Nanobody mutations against a Bacteroidota beta-barrel protein

The target is the cyanophage outer membrane protein-like beta-barrel domain-containing protein from a Bacteroidota bacterium.

Target sequence: MFKKLLAAAAALAASTPAAFAGPYLNWETNLSYTGSDYNSSLHELHVGWEGENGPTSYFIQGGPAYSAVDAADNSGLEFSGKAGGAVAVSESVSIYGELSLVTAVENGYGAKGGVKYSF

Starting nanobody (VHH), numbered sequentially along the chain: QVQLVESGGGLVQAGGSLRLSCAASGRTDRIYRMGWFRQAPGKERDIVAAIRWSSGTTYYADSVKGRFTISRDNAKNTVYLQMNSLKPEDTAVYYCNARDGPPRHPEDLYSWGQGTQVTVSS

All structures and binding outcomes described here are computed predictions, not measurements.

Step 1 makes R33Q in the binder's CDR1, and the design ranks far worse than the starting baseline. R33 lies against target F20 and forms a salt bridge with target E52. Glutamine is polar but shorter and uncharged, so it cannot keep that ion pair. This is a plausible cause, though the mutant has no reliable pose from which to read new contacts.

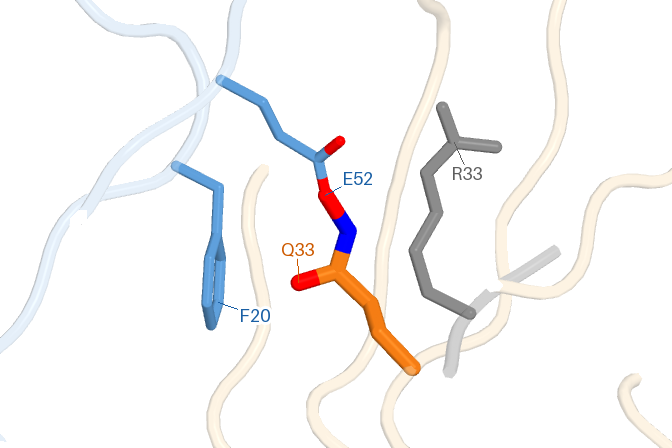
Binder mutation R33Q near target F20 and E52, with the old side chain gray, the new one orange and target residues blue. Throughout, dashed lines are the polar contacts of just the one model drawn; the text counts only contacts that most of the models share.

Step 2, R104K in CDR3, is predicted to be strongly deleterious. R104 rests on the target's strand residues Y24 and F59, and engages target E50 through a salt bridge and a backbone hydrogen bond. Lysine keeps the charge, yet the binder's placement becomes uncertain. Arginine's longer reach and flat guanidinium group may matter among these aromatic and acidic neighbors.

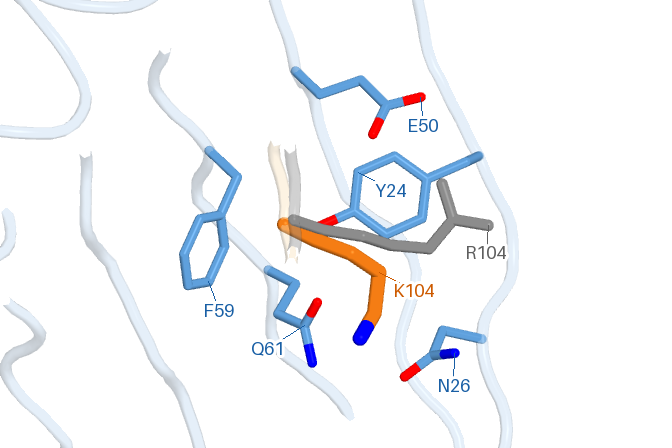
Binder mutation R104K with target Y24, N26, E50, F59 and Q61.

Step 3 introduces E107I in CDR3, and predicted affinity is much lower. The glutamate contacts target Y96 and shares a backbone hydrogen bond with target K116. No dependable complex emerges with isoleucine. Its branched, nonpolar side chain may disturb the loop or be a poor partner for the nearby lysine.

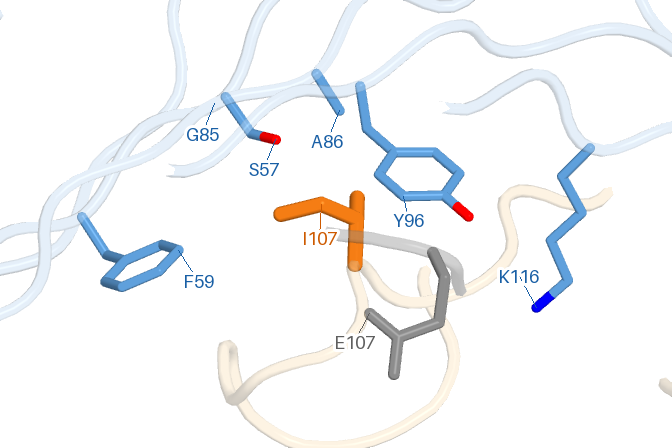
Binder mutation E107I with target residues including F59, Y96 and K116.

Step 4 tries R33H in CDR1, which ranks far below the baseline. Histidine could in principle stack with target F20, but it is shorter than arginine and mostly neutral, making it a weak substitute in the salt bridge to target E52. The prediction does not settle on a binding mode.

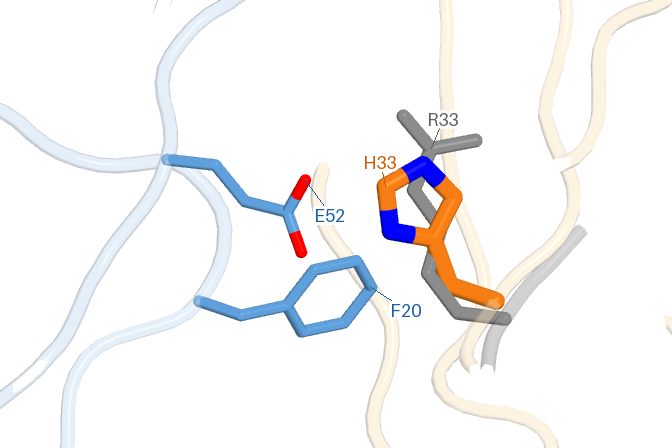
Binder mutation R33H beside target F20 and E52.

Step 5 combines Y32G and R33N in CDR1, and the pair is predicted to be highly deleterious. Binder Y32 only grazes target E50 and E52, while R33 pairs with E52 and leans on target F20. The mutations remove a ring and a charge and may loosen the backbone. The resulting pose is unreliable, and their separate effects are unknown.

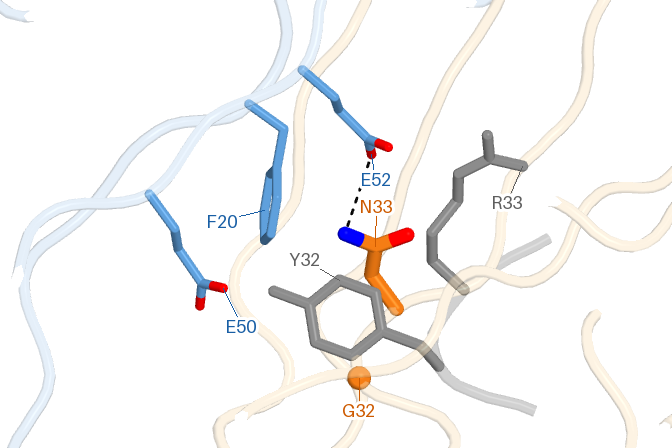
Binder mutations Y32G and R33N with target F20, E50 and E52.

In step 6, R104A in CDR3 gives far lower predicted affinity. Alanine has neither the length to cover target Y24 and F59 nor a charge to pair with target E50, and the binder cannot be placed with confidence. Together with the lysine result, this suggests that the site depends on arginine's shape as well as its charge.

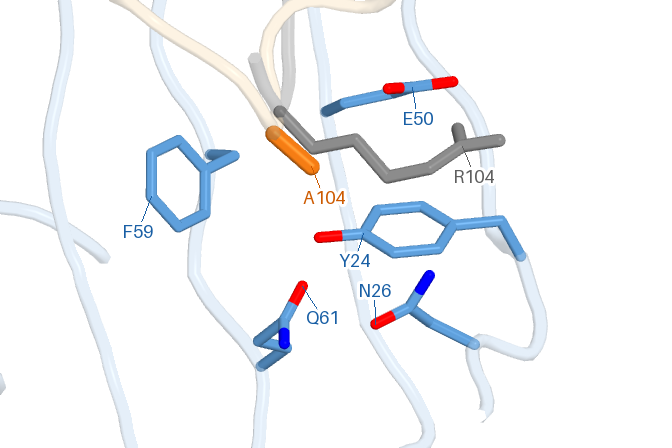
Binder mutation R104A with target Y24, N26, E50, F59 and Q61.

Step 7 makes P106F in CDR3, and the design ranks much worse. The proline fits against F59 and G85 on the target's strands, where glycine's lack of a side chain allows a close approach. Phenylalanine yields no trustworthy pose. It may be too bulky, or the loop may need proline's constrained backbone.

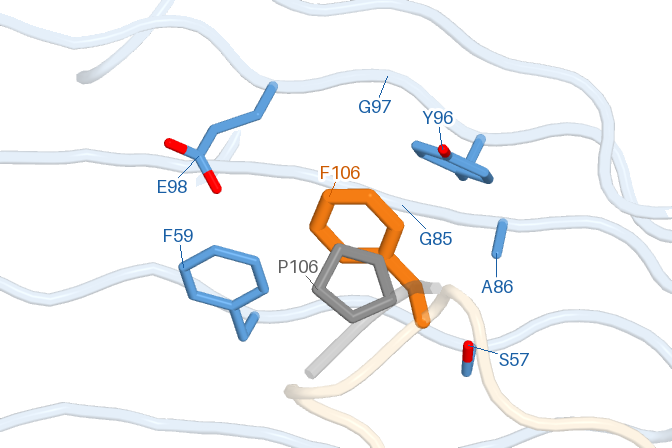
Binder mutation P106F with target residues including F59, G85 and Y96.

Step 8 puts P106N at the same position and is predicted to be strongly deleterious. The defined fit against target F59 and G85 again gives way to an uncertain complex. Asparagine is much smaller than phenylalanine, so bulk alone cannot explain both results. Loss of proline's compact, rigid ring is the likelier common cause.

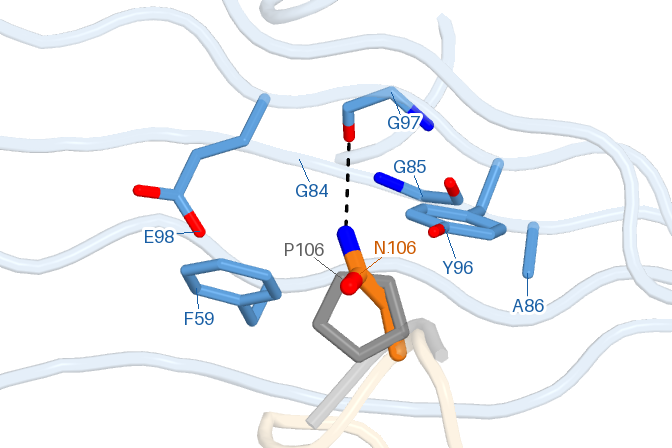
Binder mutation P106N with target residues including F59, G85 and A86.

Step 9 pairs R33H in CDR1 with R52Y in CDR2, and predicted affinity is far lower. Both arginines lie against the target's loop residue F20. Aromatic replacements might suit that neighbor, but no credible arrangement appears. R33H is already very damaging alone, so this shows only that R52Y does not rescue it.

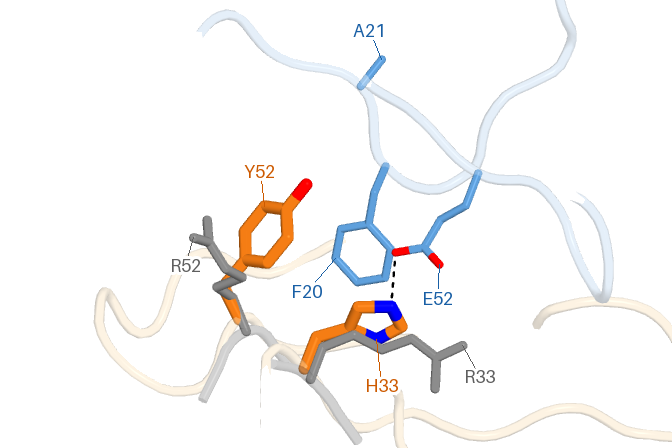
Binder mutations R33H and R52Y with target F20, A21 and E52.

Step 10 brings in T57E in CDR2 and L109D in CDR3, and the design ranks better. Binder position 57 moves from a glancing contact with target F20 to packing against it. L109 simply rests on target K116, whereas D109 keeps that contact and adds a salt bridge to it and a hydrogen bond to target S118. Matching the lysine's charge is an appealing explanation, but either mutation could contribute. Both enter the baseline.

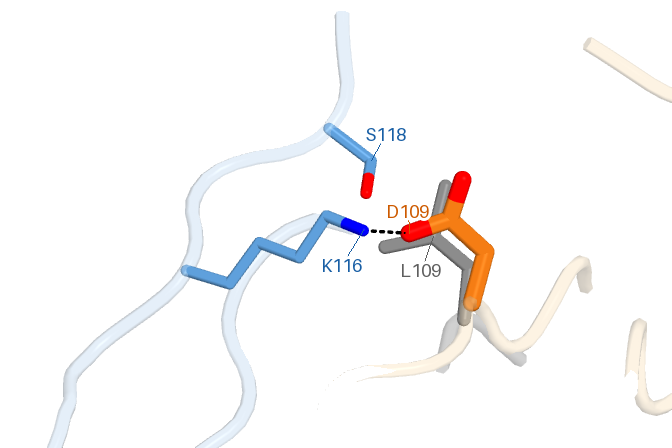
Binder mutation L109D with target K116 and S118.

Step 11 applies R104K to the updated baseline, and it ranks far worse. In place of the CDR3 arginine's contacts with target Y24, E50 and F59, there is again no well-defined complex. The changes at binder positions 57 and 109 do not make lysine an adequate substitute, and R104 stays.

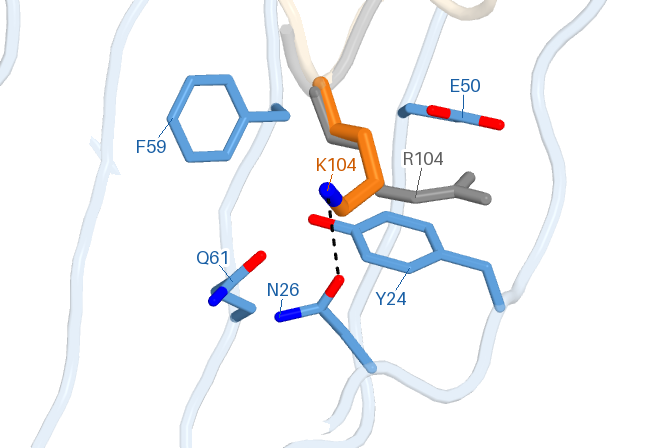
Binder mutation R104K among target Y24, N26, E50, F59 and Q61.

Step 12, D108A in CDR3, is predicted to be beneficial. Aspartate and alanine both make only marginal contact with target K116, but elsewhere binder R104 gains packing against target E50. The benefit may therefore be indirect: removing a charge between binder E107 and D109 could ease repulsion and let the loop settle. D108A is carried forward.

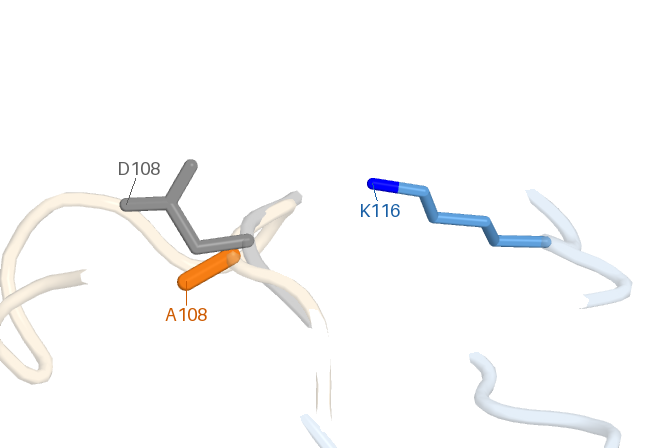
Binder mutation D108A near target K116.

Step 13 combines Y32N in CDR1 with T58L in CDR2, and predicted affinity is much lower. Binder Y32 brushes target E50 and E52, and binder T58 brushes target F20. Such light contacts do not explain why the double mutant loses a reliable pose. One or both residues may support the shape of the binding loops.

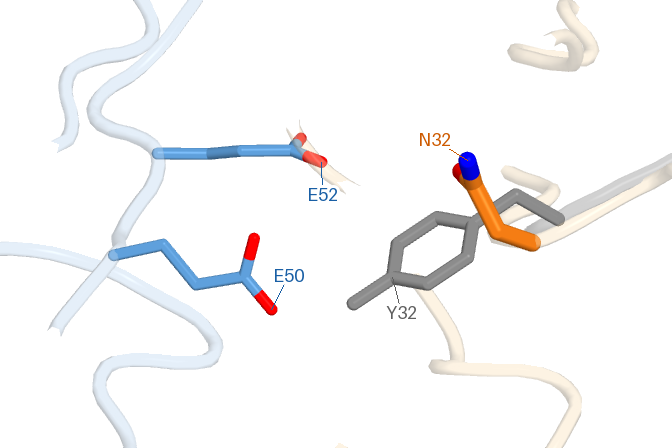
Binder mutation Y32N near target E50 and E52.

In step 14, I51R and R52V in CDR2 together rank worse than the baseline. Position 51 remains at the fringe of target F20, and valine at 52 still lies against that ring. Farther away, binder P103 loses its packing with target S57. The binder may shift a little, though neither mutation can be singled out as the cause.

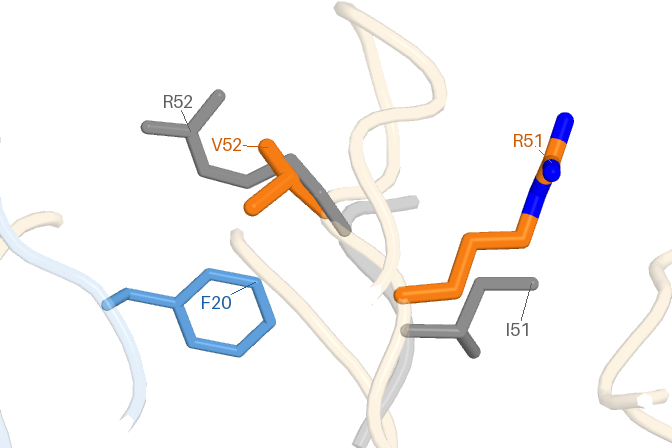
Binder mutations I51R and R52V beside target F20.

Step 15 makes S55D in CDR2, and predicted affinity is higher. Neither serine nor aspartate has a persistent contact with the target, so the contacts do not explain the gain. An effect on loop shape or local charge is possible but untested. S55D joins the baseline.

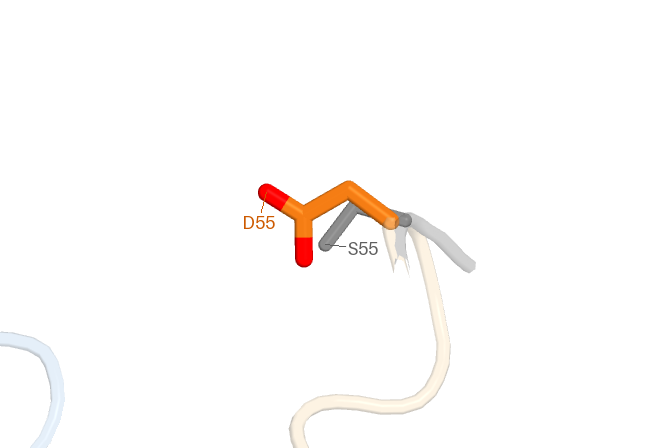
Binder mutation S55D, with no target residue close enough to be drawn.

Step 16, Y32F in CDR1, is predicted to be deleterious. Tyrosine lightly contacts target F20, E50 and E52, while phenylalanine keeps only the light contact with F20. Binder P103 also loses its packing with target S57. The side chains differ only by a hydroxyl, which suggests that this polar group helps seat the binder beside the target's glutamates.

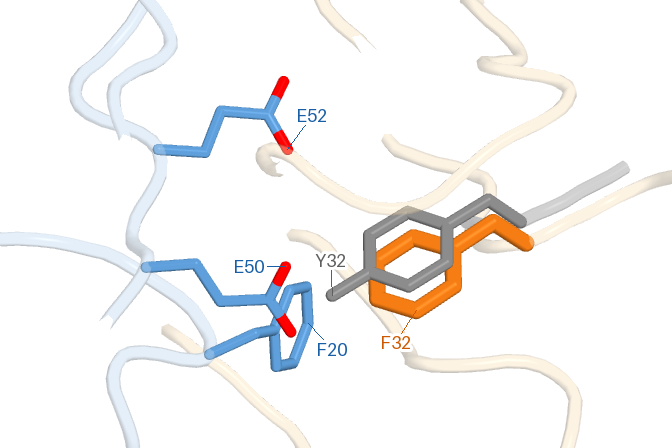
Binder mutation Y32F with target F20, E50 and E52.

Step 17 introduces D109S and Y110I in CDR3, and the design ranks worse. The salt bridge from D109 to target K116 becomes a hydrogen bond from serine. Y110 sits against target A88, whereas isoleucine only skims target A88, E91 and S118. Packing is also lost between binder I47 and target G54, and between binder P103 and target S57. Weaker charge pairing and poorer surface coverage may both contribute.

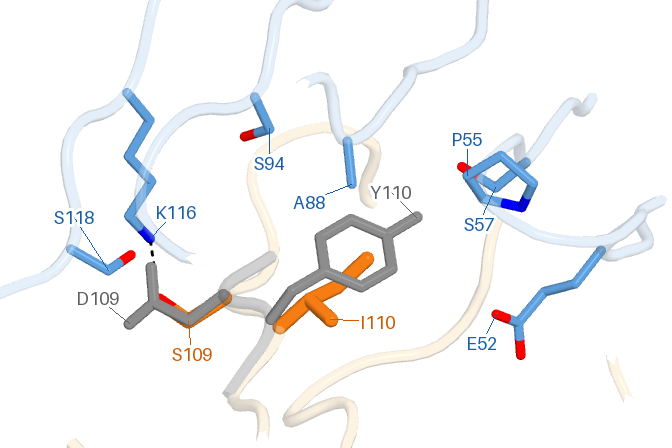
Binder mutations D109S and Y110I with target residues including A88, K116 and S118.

Step 18 tests Y110F in CDR3, which is predicted to be neutral. Phenylalanine lies against target A88 as tyrosine does, suggesting that the ring supplies the contact and the hydroxyl is dispensable here. The baseline keeps Y110.

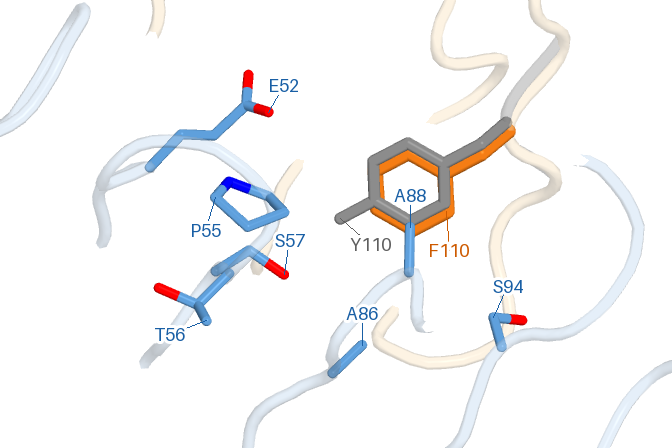
Binder mutation Y110F with target residues including A86, A88 and S94.

The best design overall is the baseline reached at step 15, carrying S55D, T57E, D108A and L109D. It ranks far better than the starting nanobody, and its interface is predicted with moderate confidence.

Final sequence: QVQLVESGGGLVQAGGSLRLSCAASGRTDRIYRMGWFRQAPGKERDIVAAIRWSDGETYYADSVKGRFTISRDNAKNTVYLQMNSLKPEDTAVYYCNARDGPPRHPEADYSWGQGTQVTVSS

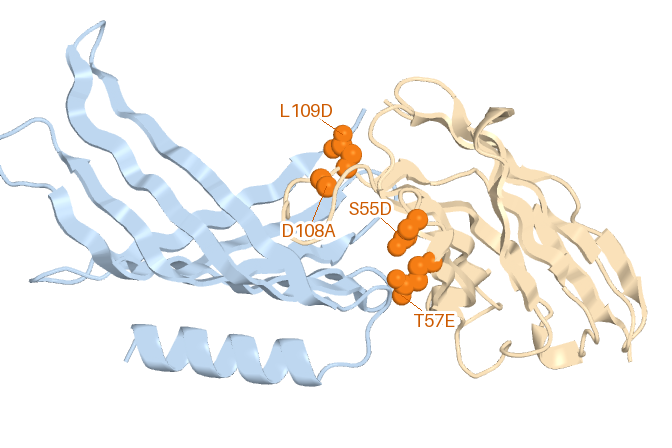
The whole final complex, with the target pale blue, the binder pale orange and the side chains that differ from the start as orange spheres.

The predictions favor a binder that pairs with this target's charged strand residues while covering its aromatic ones. Arginine is preferred at binder position 33, against target F20 and E52, and at 104, against target Y24, E50 and F59. Within CDR3, they also favor proline at 106 over target F59 and G85, and glutamate at 107 beside target Y96 and K116. Aspartate at 109 complements K116, though it is only ever changed alongside another position. Tyrosine and phenylalanine serve about equally at 110, and alanine is preferred to aspartate at 108.

Around target F20, the favored design places binder A50, R52, E57 and Y59, with tyrosine retained at 32 and aspartate at 55 outside the contact surface. Binder P103 meets target E50, G51 and S57. The framework contributes too, with binder F37 and I47 against target G54, and binder R45 and W112 against target E91, where R45 forms a salt bridge. Alternatives to P103 and these framework residues remain untested.

The predictions argue against shortening or neutralizing the binder's arginines at 33 and 104, replacing the proline at 106, or putting isoleucine at 107. They also discourage assuming that a similar side chain or a lightly contacting position is safe to change, since both R104K and Y32F lower predicted affinity.